# Nanobody mutations at a dihydrofolate reductase interface

The starting design is a nanobody that rests its CDR3 against loops and helices of its target, dihydrofolate reductase, with support from CDR1 and CDR2. All structures and binding outcomes here are computed predictions, not measurements.

Target sequence: MSEADPKIVLVAAHARNMVIGRDGDMPWRLPTDLKHFKAVTLGTPVIMGRKTFLSIGRPLPGRANIIVSRSGFAADGVETVASLKAAIELARHHARQSGAAQVSVLGGGEIYAQAIDLADELVLTEVDADIEGDTVFPAIDSSLWQKVSHSDPVKSEKDSHSVRFAVWRRRDR

Starting nanobody: QLQLVESGGGLVQAGGSMRLSCAASRNIEITPMGWHRQAPGKQRELVAKIEGGDINYADSVKGRFTISRDNTKNTVYLQMNSLKVEDTAVYYCAAERYMNPELYWGQGTQVTVSS

A model of the two together, with the target as the first chain:
Amino acid sequence: MSEADPKIVLVAAHARNMVIGRDGDMPWRLPTDLKHFKAVTLGTPVIMGRKTFLSIGRPLPGRANIIVSRSGFAADGVETVASLKAAIELARHHARQSGAAQVSVLGGGEIYAQAIDLADELVLTEVDADIEGDTVFPAIDSSLWQKVSHSDPVKSEKDSHSVRFAVWRRRDR
Amino acid sequence: QLQLVESGGGLVQAGGSMRLSCAASRNIEITPMGWHRQAPGKQRELVAKIEGGDINYADSVKGRFTISRDNTKNTVYLQMNSLKVEDTAVYYCAAERYMNPELYWGQGTQVTVSS
Repeated sequence: MSEADPKIVLVAAHARNMVIGRDGDMPWRLPTDLKHFKAVTLGTPVIMGRKTFLSIGRPLPGRANIIVSRSGFAADGVETVASLKAAIELARHHARQSGAAQVSVLGGGEIYAQAIDLADELVLTEVDADIEGDTVFPAIDSSLWQKVSHSDPVKSEKDSHSVRFAVWRRRDR
Repeated sequence: QLQLVESGGGLVQAGGSMRLSCAASRNIEITPMGWHRQAPGKQRELVAKIEGGDINYADSVKGRFTISRDNTKNTVYLQMNSLKVEDTAVYYCAAERYMNPELYWGQGTQVTVSS
């Protein structure tokens, strides 16, 4: 069953205070995290809200891009659906066709809040700062989620902040 | 979306000084910012870049131009001293995008250095 259904994985970077965004953008520059993000998501369908897509400003290459928007948003190189459930269904269709083992949920905050109850894994980058922002990652209930890996701190020359990479898996699995 | 608006351009005599301003529509504290210029018949070229505490200049402007920023005003400046006729160009403010190799660009401001 799990081999036939691709995993639902939330992929996010968040501050110590759980902030993920500010003014429709990400409040950090982390080239080290961008390499990690690409390694995790390349070849997988990606799901995001319209505001997150507009913040990035282009479809992510090498991935099927699925946008959740009720407003009929359209852009070259993306597929738009009206709900997260429709997005997951479409993303799983793409993943089964390509042989990808997961679909990747990229946010923003409302998308993460809806998706966390459906997710099998959280692949998180912990930004080592408290950062002012208007959008947050949902609280992670440690009675439901177990952190199964946690890297040493990493900061390259071009990174605005130090980070640690974490993987969480749902305990009831 | 990030919007960039340049100001401060105009006509100046060779040897003179001029300061360009670039107002950003939101916080740019961690955003790599730069000034580019395009002289008639030439390709657009990087003039100065500020990224965190790192500042880089094109060789042709080193010692004459200074890039700086005021994060409280979300503004980047280019102080241009000892101007030469060769500095005549349209000057563009640019900002790097996160997760996107394309830059945000301002509309440009003309700088004309007369002999």

Numbering is sequential along each chain, without an antibody scheme. In CDR3, Y98 lies against target M26, W28, R29, L30 and L34, while M99 meets a hydrophobic patch that includes F37 and I56. Binder R26, E51 and E96 form salt bridges with target D25, K158 and R29, respectively.

Each mutant is built on, and compared with, the working design, meaning the best one so far.

## N100->D

What does an acid do at this CDR3 position? N100->D ranks lower. Binder N100 hydrogen-bonds to the target's I56 backbone and leans on R58, whereas the mutant cannot be placed reliably. Aspartate cannot donate that bond, and its charge may be unwelcome near a backbone carbonyl.

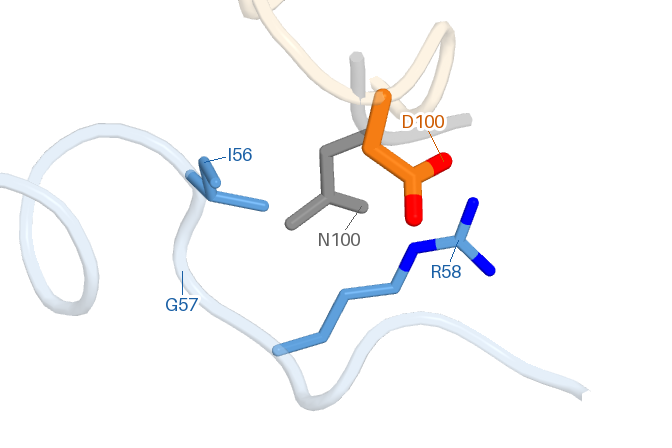
N100->D overlaid on the earlier pose near target I56, G57 and R58, with the old side chain gray, the new one orange and target residues blue. Throughout, dashed lines are the polar contacts of just the one model drawn; the text follows the consensus of the predictions, so the two can differ.

## Y104->R

How does arginine compare with tyrosine at the end of CDR3? Y104->R ranks higher and joins the working design. The tyrosine only grazes target S55 and the arginine makes no lasting contact, so the contacts leave the gain unexplained.

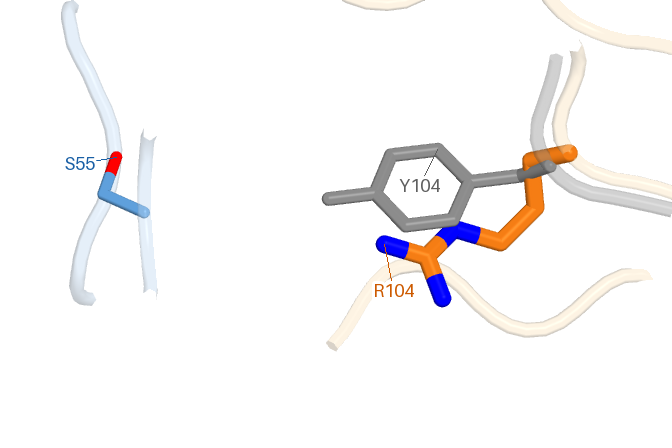
Y104->R beside target S55.

## T31->L

What follows when a CDR1 threonine becomes leucine? With T31->L, the design ranks lower. The threonine just brushes target R29, yet the mutant has no dependable pose. A larger, nonpolar side chain may disturb the loop's shape.

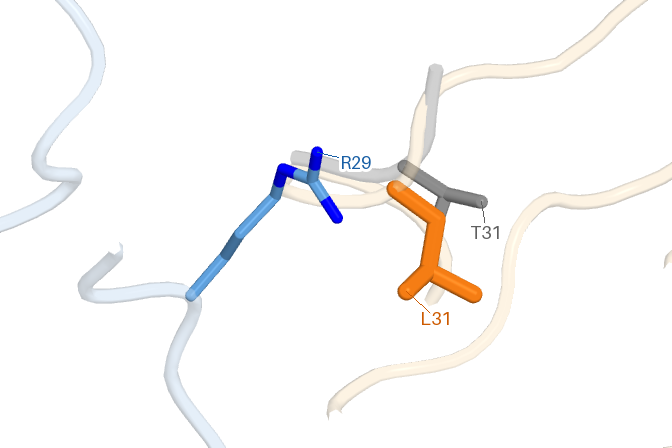
T31->L beside target R29.

## Y98->W

How does a larger ring fare in CDR3? Y98->W ranks far lower. In the working design, the tyrosine nestles among target M26, W28, R29, L30 and L34 and hydrogen-bonds to the L30 backbone. The mutant's placement is uncertain, plausibly because tryptophan is too bulky here.

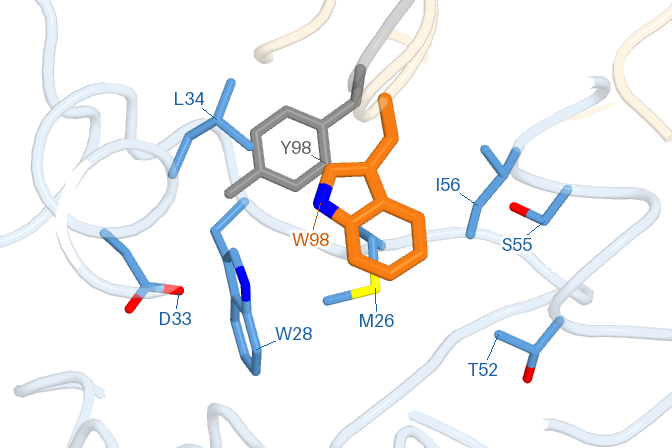
Y98->W among target M26, W28, L34 and I56.

## M99->Q

What if the CDR3 methionine becomes a polar residue of similar length? M99->Q ranks lower. Methionine contacts target M26, L34, F37 and I56, and no convincing pose emerges with glutamine. An amide probably gives up water in this greasy patch for little return.

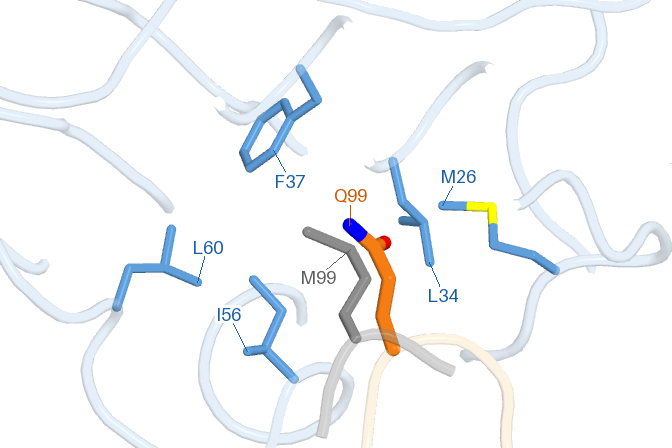
M99->Q with target M26, L34, F37 and I56.

## M99->Y

And if it becomes tyrosine? M99->Y also ranks lower, again without a trustworthy pose. The same hydrophobic patch may accommodate a flexible chain more easily than a rigid ring with a polar tip.

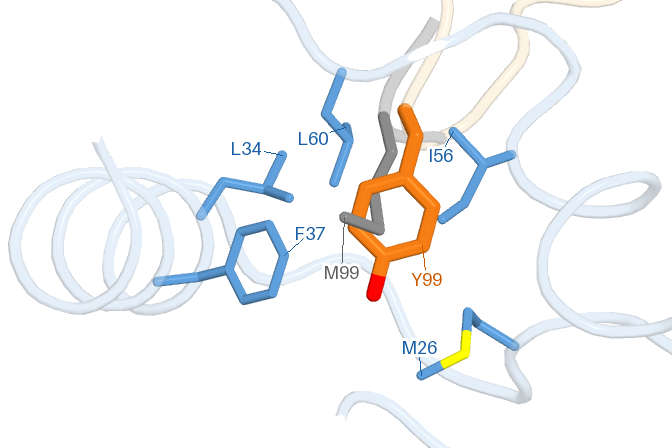
M99->Y with target L34, F37, I56 and L60.

## I30->M + N100->Q

What comes of longer side chains in both CDR1 and CDR3? I30->M + N100->Q ranks far lower. Binder I30 rests on target W28 and R29, and N100 bonds to the I56 backbone, but the mutant has no reliable placement to compare. Neither mutation can be blamed alone.

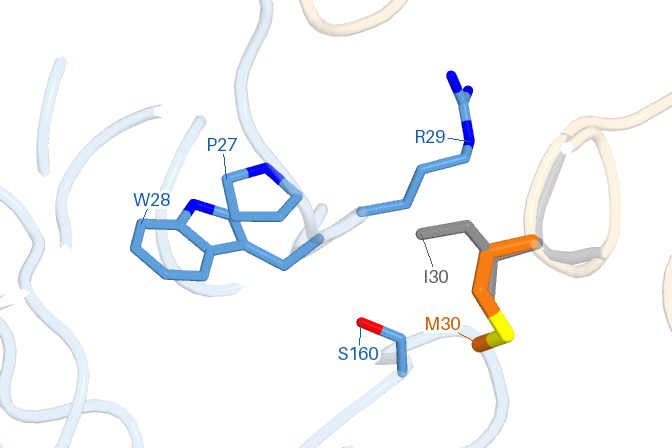
I30->M overlaid on the earlier pose near target P27, W28, R29 and S160.

## I30->W + G52->I

How does added hydrophobic bulk in CDR1 and CDR2 play out? I30->W + G52->I ranks far higher, and both mutations are carried forward. W30 keeps the isoleucine's contacts with target W28 and R29 and also reaches S160 and H161. Where glycine has no steady partner, I52 meets target R29, K158 and S160.

CDR3 adjusts too: R97 gains a backbone hydrogen bond to target R29, M99 trades target M26 for L60, and Y98 leaves target W28. The new side chains appear to bridge two target loops, though their separate shares of the gain are unknown.

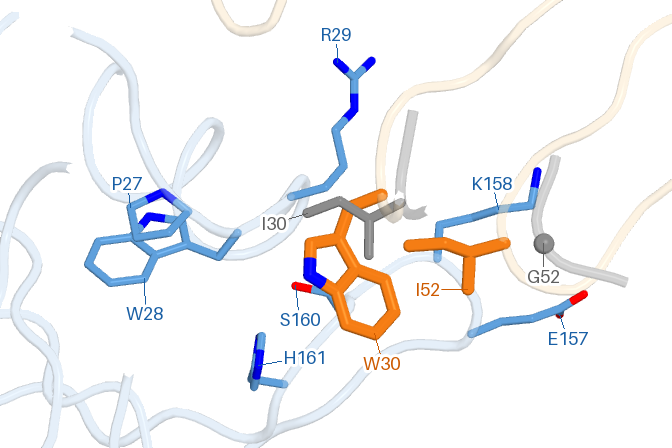
I30->W + G52->I with target W28, R29, K158, S160 and H161.

## Y98->F

What happens without the hydroxyl of this CDR3 tyrosine? Y98->F ranks lower. Tyrosine touches target M26, R29 and L30 and bonds to the L30 backbone, while phenylalanine lies against M26 and I56. Binder I52 and R97 also lose their hold on target R29. A polar tip seems to help anchor position 98 to this loop.

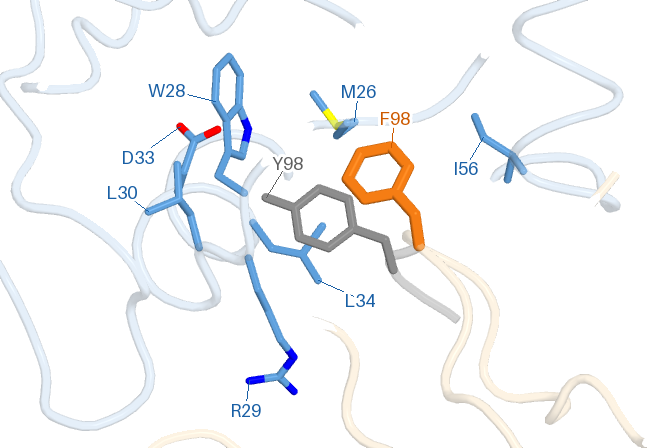
Y98->F among target M26, R29, L30 and I56.

## R97->Q

Does the charge at CDR3 position 97 matter? R97->Q ranks about level, and the working design keeps arginine. Either residue bonds to target R29 through its own backbone, which probably explains the tolerance, although binder M99 slips away from target L60.

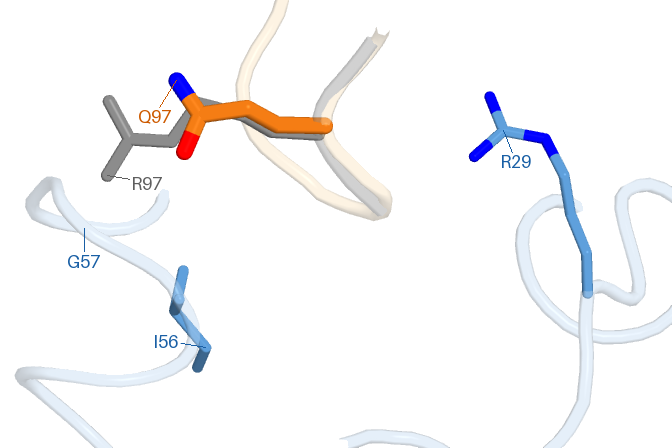
R97->Q near target R29, I56 and G57.

## D54->Y

What does a ring do in place of this CDR2 acid? The D54->Y mutant ranks lower. Aspartate skims target K158, and tyrosine finds no stable partner. Binder R97 and Y98 lose their hydrogen bonds to target R29 and L30, and Y98 also comes off R29. The negative charge may help orient CDR2 near the lysine.

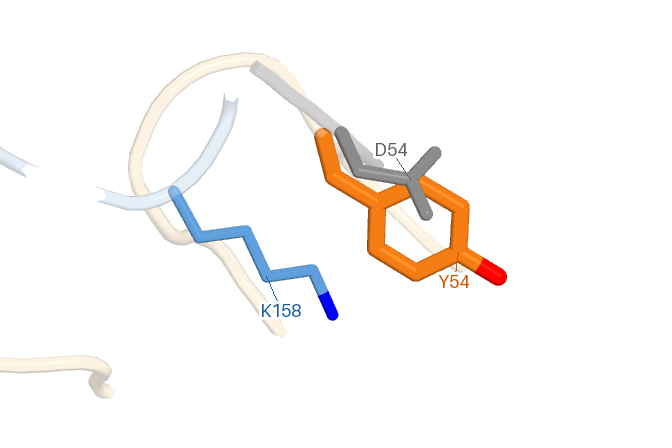
D54->Y beside target K158.

## N100->Y

How does tyrosine fare in place of the CDR3 asparagine? N100->Y leaves the rank essentially unchanged and is not kept. The ring still leans on target R58 but lacks the bond to the I56 backbone. Binder M99 loses its bond to target R58 and its contact with L60, and I52 leaves target R29.

In exchange, binder R97 bonds to the target's S55 backbone and Y98 regains W28. These shifts may cancel out, suggesting that the asparagine's bond is replaceable.

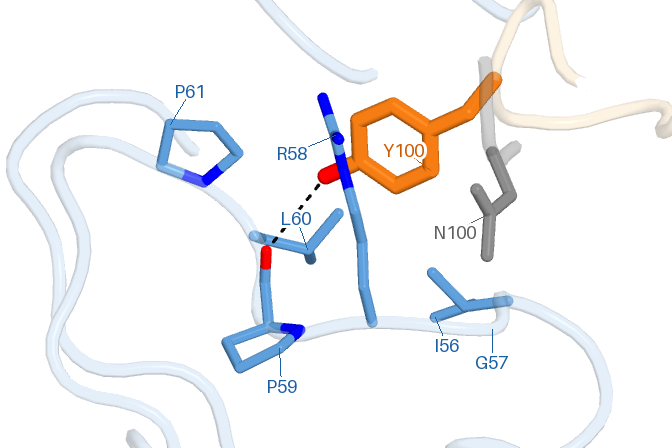
N100->Y along target I56, G57, R58 and L60.

## Y98->Q

What if a flexible amide replaces the ring at position 98? Y98->Q ranks higher and enters the working design. Glutamine stays against target M26 and R29, gives up L30, and hydrogen-bonds to the W28 backbone instead. Taken with phenylalanine and tryptophan, this suggests that a well-placed polar group matters more here than aromatic surface.

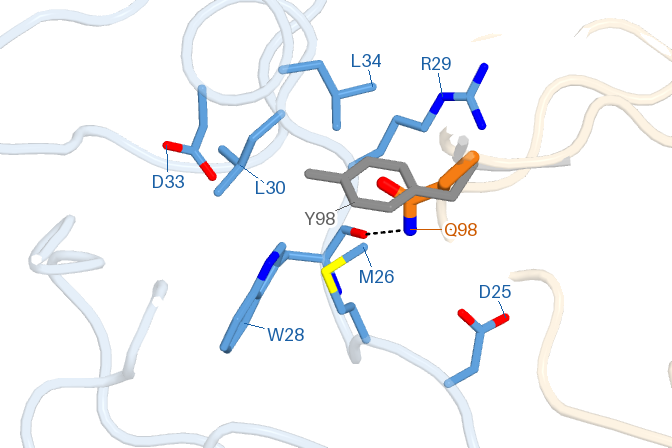
Y98->Q among target M26, W28, R29 and L30.

## E51->Y

What is the effect of swapping this CDR2 glutamate for tyrosine? E51->Y ranks far lower. Glutamate lies along target K158 and forms a salt bridge with it, whereas tyrosine bonds to the K158 backbone and rests on R29. Binder W30 and I52 both lose R29, and I52 loses K158 too. The new contacts apparently cannot repay the missing charge pair and disrupted packing.

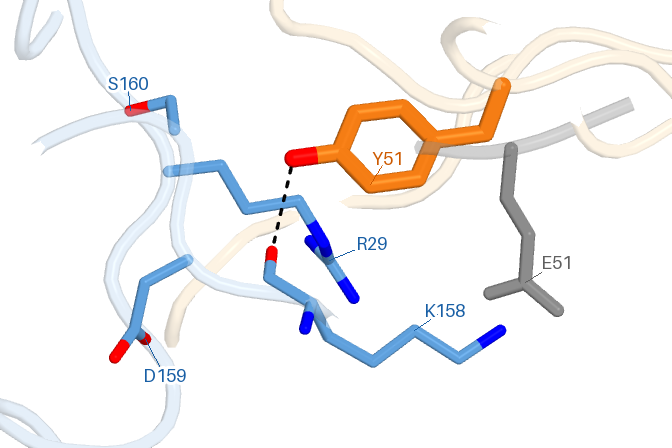
E51->Y with target R29, K158, D159 and S160.

## P32->E + N100->Q

How does an acid in CDR1 combine with a longer amide in CDR3? Together, P32->E + N100->Q rank far lower. Binder P32 sits against target R29 and N100 against R58, but the mutant's binding arrangement is unresolved. N100->Q appears in both this pair and the one with I30->M, which makes it suspect, but it is not tested alone.

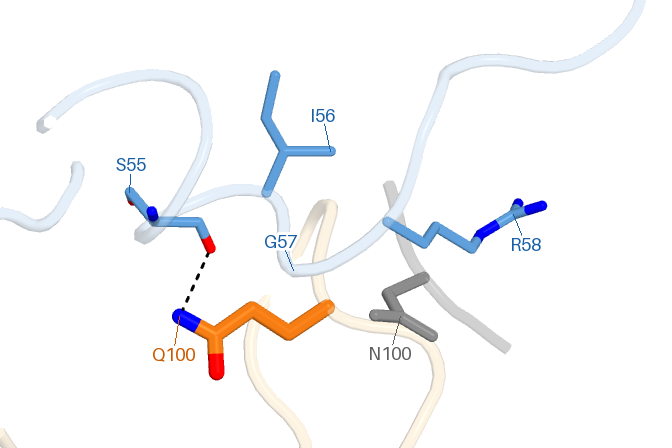
N100->Q near target S55, I56, G57 and R58.

## E51->Q + M99->F

What about a neutral amide in CDR2 with a ring in CDR3? E51->Q + M99->F ranks lower. Q51 loses the salt bridge and hardly reaches target K158. F99 stays in the hydrophobic patch, exchanging target L60 for M26.

Nearby, binder N100 shifts its bond from the target's I56 backbone to G57, R97 loses its bond to R29, and Q98 leaves M26. Either the lost charge or the stiffer side chain could be responsible.

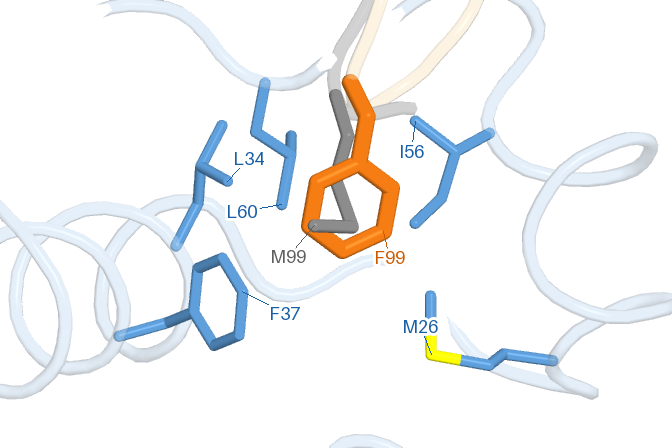
M99->F with target M26, L34, F37, I56 and L60.

## Q98->Y + N100->D

Where does restoring the CDR3 tyrosine alongside an aspartate lead? Q98->Y + N100->D ranks far lower. The working design's amides bond to the backbone at target W28 and I56, while the mutant has no credible pose. Both mutations probably contribute, since each is the less favored choice in an earlier single comparison.

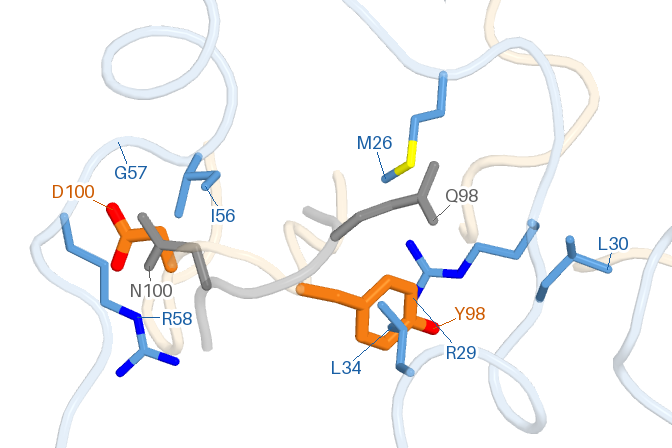
Q98->Y + N100->D overlaid on the earlier pose near target M26, R29, I56 and R58.

## I30->W + G52->I + Y98->Q + Y104->R

The best design overall carries these four mutations. It ranks far higher than the start, and its interface is predicted with confidence.

Final nanobody: QLQLVESGGGLVQAGGSMRLSCAASRNIEWTPMGWHRQAPGKQRELVAKIEIGDINYADSVKGRFTISRDNTKNTVYLQMNSLKVEDTAVYYCAAERQMNPELRWGQGTQVTVSS

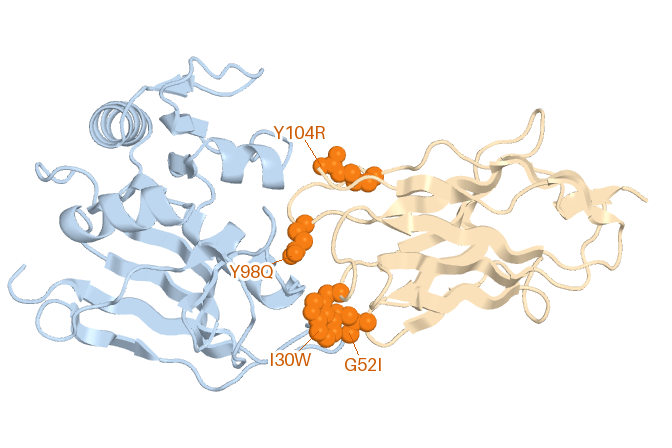
The whole final complex, with the target pale blue, the binder pale orange and side chains that differ from the start as orange spheres.

## What this target wants from a binder

In CDR3, the predictions favor flexible, hydrophobic M99 against target L34, F37, I56 and L60. Position 98 does best with a polar tip that reaches the target backbone, glutamine ahead of tyrosine. Position 100 accepts asparagine or tyrosine beside target R58, and position 97 appears to act through its backbone. Arginine is preferred to tyrosine at 104, for no evident reason.

In CDR1 and CDR2, they favor the bulky pair W30 and I52 between the target loops bearing R29 and S160, with acidic E51 facing target K158. Binder P32 and E96 complete the contacts around R29.

The predictions argue against tryptophan or phenylalanine at 98, glutamine or tyrosine at 99, aspartate at 100 and tyrosine at 51. Even lightly engaged T31 and D54 do better as they are than as leucine and tyrosine.